# Substitutions in a nanobody modelled against a Hyphomicrobiales response regulator

A glutamate on one helix of the target formed the landmark of this site, lying against a serine and the aromatic side chains of a nanobody loop. Beside it, the surface continued across strands and loops rich in valine and methionine. The target was a two-component system response regulator from Hyphomicrobiales, and the binder was a nanobody (VHH).

Target sequence: MKIFMVVDDSPVIRKVLKRILEDMDIVVVEASDITQARQMCAQSMPDGILVDWDLPGDDSIEFISWLSPKMKDHGGKILYCTSELLVVEMTKAKRAGADGFLLKPFDRQIIERKMLEFGILETALNAA

Starting design: EVQLVESGGGVVQPGGSLRLSCAASGFTFSDYLMSWVRQAPGKGPEWVSYISSWYGIKRYADSVKGRFTISRDNSKNTLYLQMNSLRPEDTALYYCAKPTAGLSSGWFDLSSQGTLVTVSS

Predicted complex (target, then binder):
Amino acid sequence: MKIFMVVDDSPVIRKVLKRILEDMDIVVVEASDITQARQMCAQSMPDGILVDWDLPGDDSIEFISWLSPKMKDHGGKILYCTSELLVVEMTKAKRAGADGFLLKPFDRQIIERKMLEFGILETALNAA
Amino acid sequence: EVQLVESGGGVVQPGGSLRLSCAASGFTFSDYLMSWVRQAPGKGPEWVSYISSWYGIKRYADSVKGRFTISRDNSKNTLYLQMNSLRPEDTALYYCAKPTAGLSSGWFDLSSQGTLVTVSS
């Protein structure tokens, strides 16, 4: 069972990602802000987490910095999500420990590729 | 307020069958993956099965594969677990849950009362 956490303040974005990831047999847990996400990650580590860049009241880069060493010990991966190419912010996120990036708008094919790159989704080359 | 109410537990002999139900309210049931989790006396919680929200993907713990069937009826906000070929080791308090992080079952919240299943000869 693979667990993926989605940290985004938009219920619409969380629902879209949940629908896409459930189609890949990935269980989704949601957080609407960094305070909630931090509390959840203090309890259990997911196999992957998406952190939106534009979260109200909280610094996504600082959260990634706090999370990264814990996720590495768990073997989990961090995906930083932006609505445009923000080279400075993406560089900060990479230095903080983000393992990949996702640009909005996205579709199922882009998410599937990221899940394969992270090893969360395995290729079904010899599906039994 | 989120409410999950389990029913259908009871005492059965080994090899018997039971069907559990879970009535859900206070949230959009059709938007959530739903799970059964059980806790045997003196044991920690054990995940049993889940069913996805939109695609009907079903997964089972190895201990129950081929014997248990999860299903849902979104028009009635109800989750089901059909348990066949019951064994004494299936004796437990059974909970339904939706996903959440960092709770006693790992990723599922066991805030309901559950329904007791006892399998004994």
């Amino acid at each position: 069972m693979k667990i993926f956490m989605v940290v985004d303040d938009s219920p619409v974005i969380r629902k879209v990602l949940k629908r896409i990831l459930e189609d890949m047999d990935i269980v989704v847990v949601e957080a609407s802000d960094i305070t909630q996400a931090r509390q959840m990650c203090a309890q259990s580590m997911p196999d992957g987490i998406l952190v939106d860049w534009d979260l109200p009241g909280d610094d996504s880069i600082e959260f990634i910095s706090w999370l990264s060493p814990k996720m590495k010990d768990h073997g989990g991966k961090i995906l930083y999500c932006t609505s445009e190419l923000l080279v400075v912010e993406m560089t900060k996120a990479k230095r903080a420990g983000a393992d990949g990036f996702l640009l909005k708008p996205f579709d199922r094919q882009i998410i599937e590729r990221k899940m394969l790159e992270f090893g969360i989704l395995e290729t079904a080359l010899n599906a039994a | 307020e989120v409410q999950l109410v389990e029913s259908g537990g009871g005492v059965v002999q080994p090899g018997g069958s039971l069907r559990l139900s879970c009535a859900a309210s206070g949230f959009t049931f059709s938007d959530y993956l739903m799970s059964w989790v059980r806790q045997a006396p003196g044991k920690g919680p054990e995940w049993v099965s889940y069913i996805s929200s939109w695609y009907g993907i079903k997964r089972y713990a190895d201990s129950v594969k081929g014997r248990f069937t999860i299903s849902r009826d979104n028009s009635k906000n109800t989750l089901y677990l059909q348990m066949n070929s019951l064994r004494p080791e299936d004796t437990a308090l059974y909970y339904c849950a939706k996903p959440t992080a960092g709770l006693s079952s790992g990723w599922f919240d066991l805030s309901s009362q559950g329904t007791l299943v006892t399998v004994s000869s």

All structures and binding effects described here were predicted by a model, and none was an experimental observation. Each round was compared with the template, the best-ranked design up to that point. Numbering is sequential along each chain and follows no antibody scheme.

## Round 1: D31->K

D31->K was predicted to be deleterious. In the template, binder D31 formed a salt bridge with target K15 and a backbone hydrogen bond to K18, both on the helix. The variant could not be placed reliably. Lysine reversed the charge facing K15, which probably turned an attraction into a repulsion.

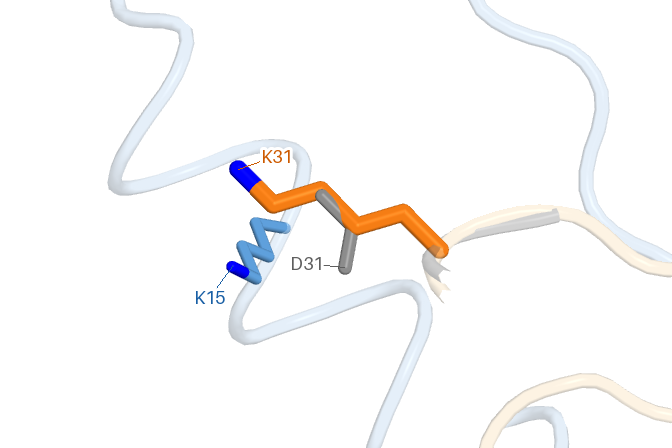
D31->K overlaid on the template pose near target K15, with the old side chain in gray, the new one in orange and the target in blue. The close-ups each come from a single predicted structure, whose polar contacts are dashed; only those that persist from model to model count as bonds in the text.

## Round 2: W54->S

The W54->S variant ranked worse than the template. The binder's tryptophan had rested against target K15, K18, R19 and E22, whereas serine gave no dependable pose. Charged residues like these have aliphatic stems that can support a broad ring, and serine was presumably too small to cover them.

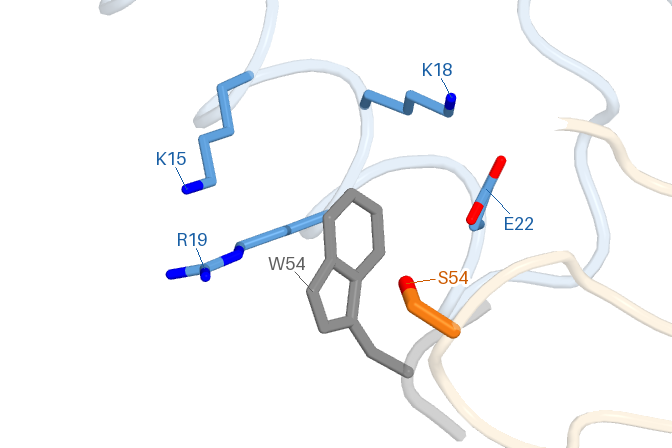
W54->S beside target K15, K18, R19 and E22.

## Round 3: F108->Y

F108->Y was predicted to be damaging, and phenylalanine stayed in the template. Its ring lay against target M1, a common pairing of an aromatic group with a thioether. Tyrosine added only a hydroxyl, which may have been poorly accommodated there, but the variant's placement was too uncertain to confirm this.

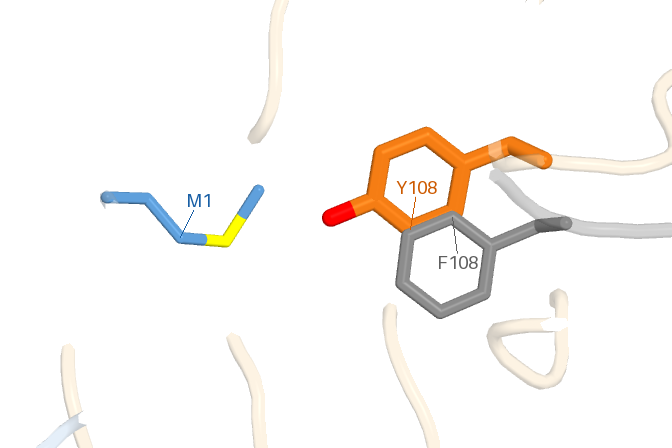
F108->Y next to target M1.

## Round 4: T100->L

The predicted effect of T100->L was neutral, and the substitution was not carried forward. Binder T100 only grazed target V29, while leucine reached M40 on a nearby helix. This hydrophobic contact brought no clear advantage, suggesting that the position contributed little with either side chain.

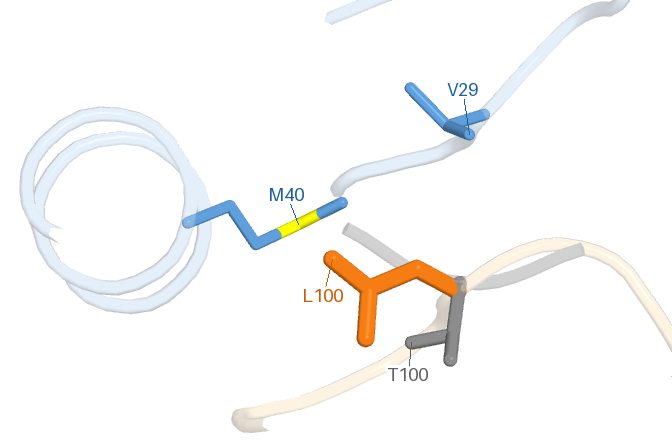
T100->L with target V29 and M40.

## Round 5: S53->E

With S53->E, the design ranked worse. Binder S53 had been hydrogen-bonded to the helical glutamate, target E22, through both backbone and side-chain interactions. No convincing complex emerged for the variant. The likely cause was that a small hydrogen-bond donor had given way to a longer acidic group beside another carboxylate.

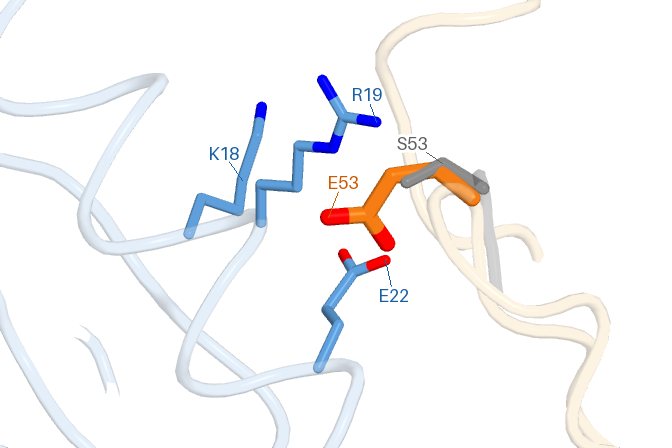
S53->E superimposed on the template pose, with target K18, R19 and E22.

## Round 6: W107->N

W107->N was predicted to be deleterious. Binder W107 occupied a largely hydrophobic patch formed by target I3, M5 and V29 on the strands and S44, M45 and P46 in a loop. With asparagine, the binding mode was unresolved. A short polar amide probably could not replace the indole surface spanning this patch.

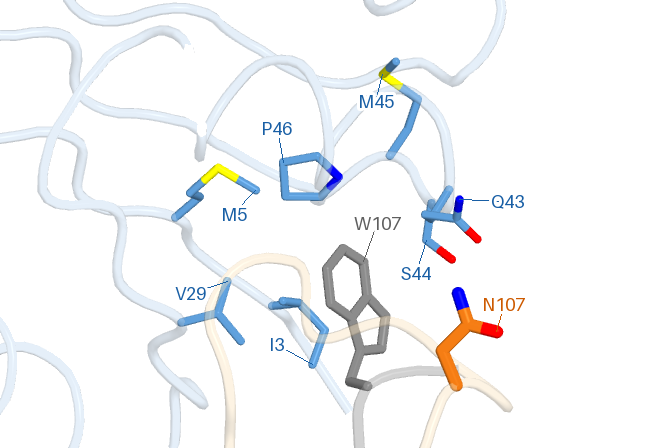
W107->N overlaid on the template pose among target I3, M5, V29 and Q43 to P46.

## Round 7: D31->E

D31->E ranked worse, so aspartate was retained. Glutamate preserved the negative charge that had paired with target K15, yet the variant lacked a trustworthy pose. Taken with round 1, this suggested that charge alone was insufficient and that the shorter reach of aspartate suited the salt bridge.

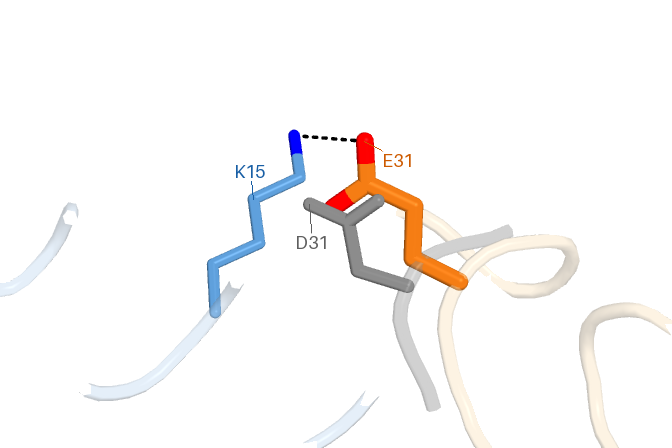
D31->E facing target K15.

## Round 8: A101->W

The model predicted A101->W to be damaging. Binder A101 made only marginal contact with target M40, and the tryptophan variant had no well-defined position on the target. The indole may have needed more room than was available, since a light contact does not necessarily mark an empty pocket.

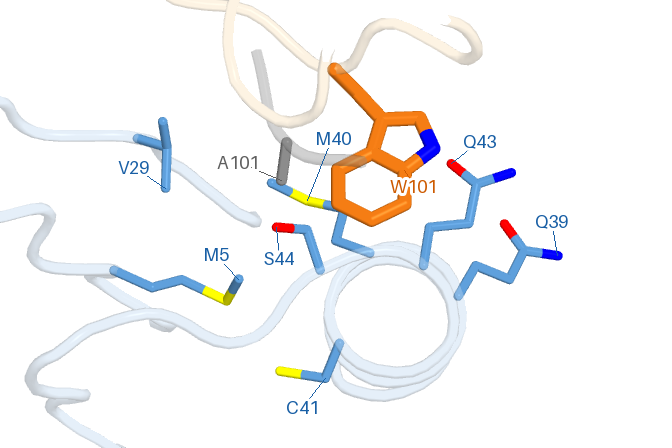
A101->W amid target M5, V29, Q39, M40, C41, Q43 and S44.

## Round 9: Y55->R

Y55->R was predicted to be beneficial, and the variant became the template. Binder Y55 had lain across target R19, E22 and D23. Arginine kept the packing against D23 and added a salt bridge to it, although it also approached the like charge of target R108.

Elsewhere, binder S52 gained contact with target E22, binder Y50 lost its hydrogen bond to target D25, and binder W54 no longer touched target K15 or K18. The new charge pair apparently outweighed these losses.

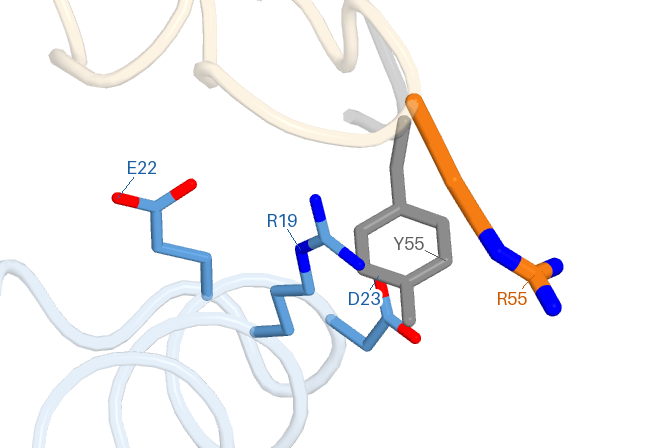
Y55->R alongside target R19, E22 and D23.

## Round 10: R55->S

R55->S ranked worse than the new template, and arginine was kept. Serine formed a hydrogen bond to target D23 but gave up the salt bridge and the packing. Binder Y50 regained its bond to target D25, while binder S52 lost contact with target E22. A long cationic side chain thus appeared to suit D23 better than either serine or tyrosine did.

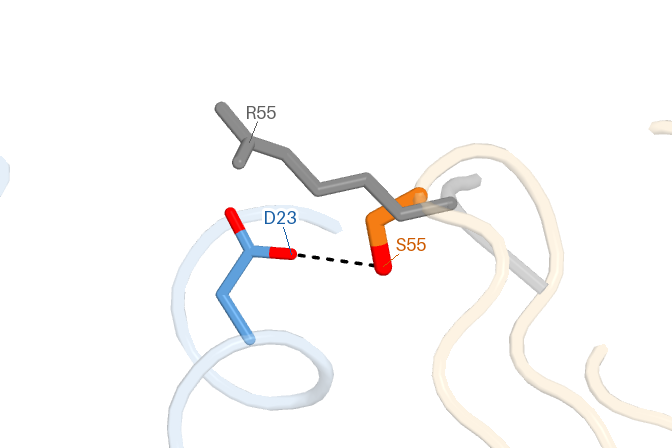
R55->S opposite target D23.

## Round 11: L33->N

L33->N was predicted to be strongly deleterious. In the template, binder L33 sat against target E22 and V27, between the helix and the adjoining strand. The asparagine variant yielded no reliable arrangement. Because the two side chains are broadly similar in size, the loss of nonpolar character was the more plausible explanation.

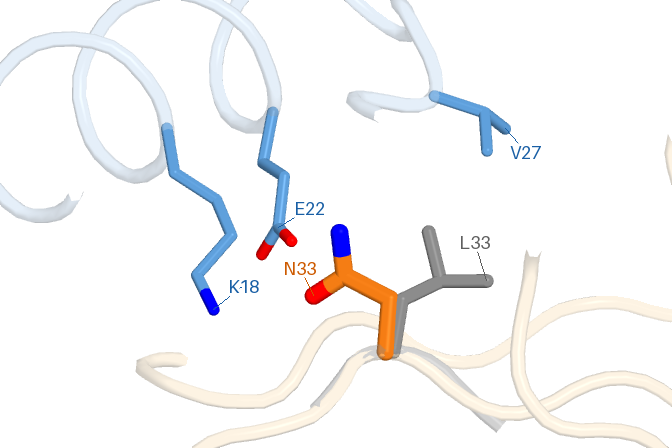
L33->N superimposed on the template pose near target K18, E22 and V27.

## Round 12: F108->W

F108->W was predicted to be advantageous and joined R55 in the template. Both the old and new rings rested on target M1, so the contact partners alone did not explain the gain. The larger indole may have covered the methionine more fully, without the projecting hydroxyl that tyrosine introduced in round 3.

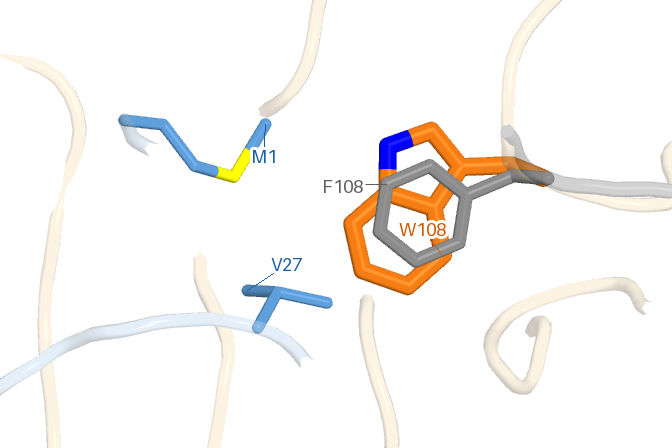
F108->W with target M1 and V27.

## Round 13: A101->K

The A101->K variant ranked worse. Binder A101 was by now packed against target M40, and lysine lost this contact while bringing a positive charge near target R14. The backbone hydrogen bond from binder D31 to target K18 also disappeared, as did the contact of binder S52 with target E22.

Binder L33, Y50 and T100 gained interactions with target V27, D25 and V29, respectively. These apparently did not offset the lost contacts and the probable repulsion.

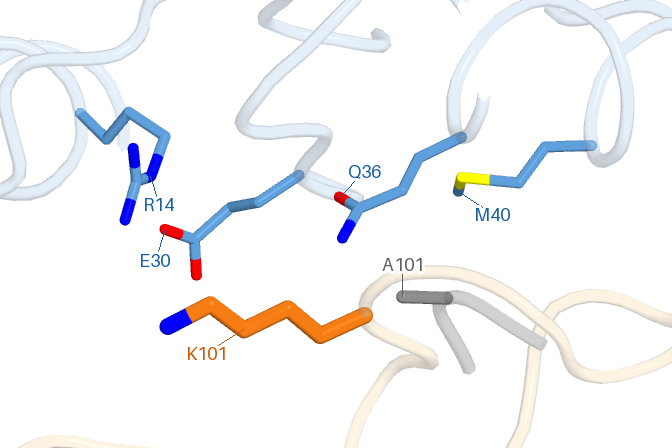
A101->K among target R14, E30, Q36 and M40.

## Round 14: W107->Q

W107->Q was predicted to be severely damaging. Glutamine merely brushed target Q43 and S44, abandoning the tryptophan's packing across I3, M5, V29 and the loop from S44 to P46. A new contact between binder L33 and target V27 did not compensate. Together with round 6, this pointed to a need for a large hydrophobic side chain on this patch.

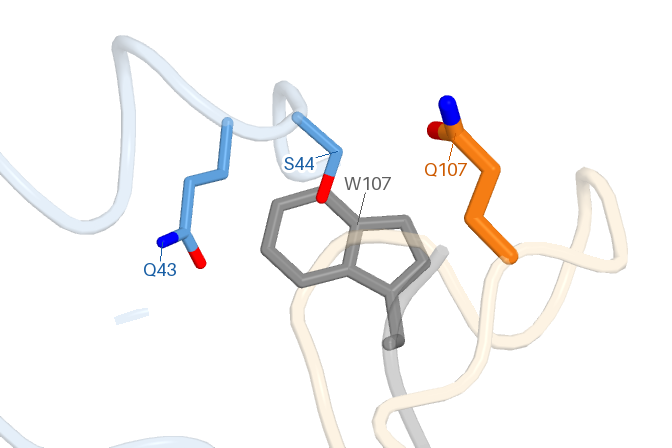
W107->Q near target Q43 and S44, with the template binder laid onto the variant's pose.

## Round 15: A101->Y

A101->Y ranked far worse, leaving the template unchanged. Tyrosine extended the alanine's contact with target M40 to Q39 and Q43, and binder L33 gained packing against target V27. These added contacts did not account for the decline. Since tryptophan and lysine had also ranked below alanine, limited tolerance for bulk was the simplest inference.

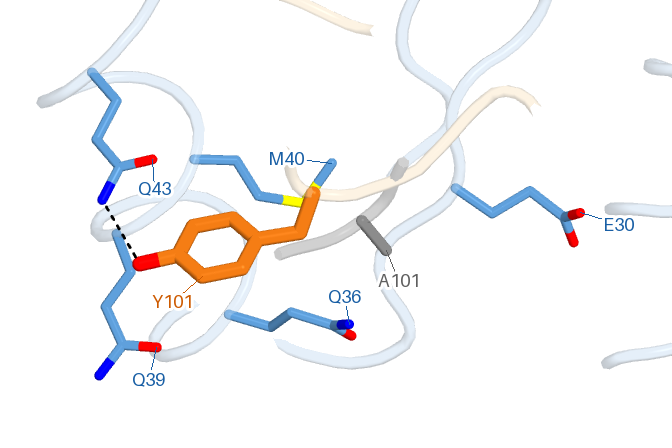
A101->Y beside target E30, Q36, Q39, M40 and Q43.

## The design with Y55->R + F108->W

The best design overall carried Y55->R + F108->W and ranked far better than the starting sequence. Its interface was predicted with moderate confidence.

Final design: EVQLVESGGGVVQPGGSLRLSCAASGFTFSDYLMSWVRQAPGKGPEWVSYISSWRGIKRYADSVKGRFTISRDNSKNTLYLQMNSLRPEDTALYYCAKPTAGLSSGWWDLSSQGTLVTVSS

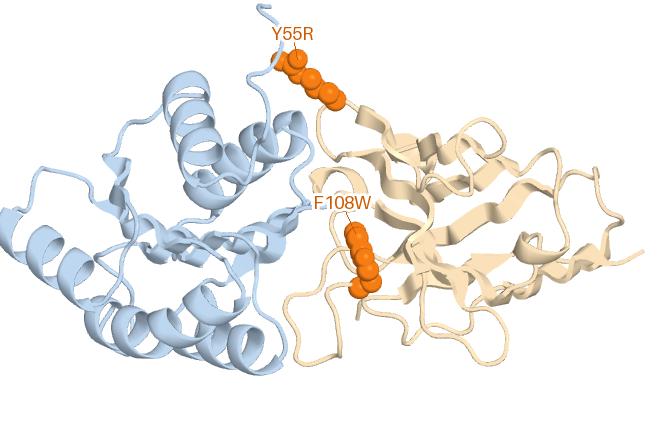
The whole final complex, with the target in pale blue, the binder in pale orange and the side chains from Y55->R + F108->W as orange spheres.

## What the predictions favored against this target

Along the target's charged helix, the predictions favored closely matched partners: aspartate at binder position 31 for target K15, a small hydrogen-bond donor at 53 for E22, a broad ring at 54 against R19, and arginine at 55 for D23. Binder R59 also formed a salt bridge with target D25, and binder Y50 and P99 lay against target V27, although these positions were not varied.

On the hydrophobic surface, the preferred design placed binder W107 over target I3, M5, V29 and the loop around M45, and binder W108 against target M1. It also kept a nonpolar leucine at binder position 33, beside target E22, and a small alanine at 101, against target M40. Binder position 100 tolerated either threonine or leucine.

The predictions disfavored polar amides at binder positions 33 and 107, long or bulky side chains at 101, serine at 54 or 55, and tyrosine at 108. They also argued against reversing the charge or lengthening the acid at 31, and against placing an acid at 53, opposite the target's helical glutamate.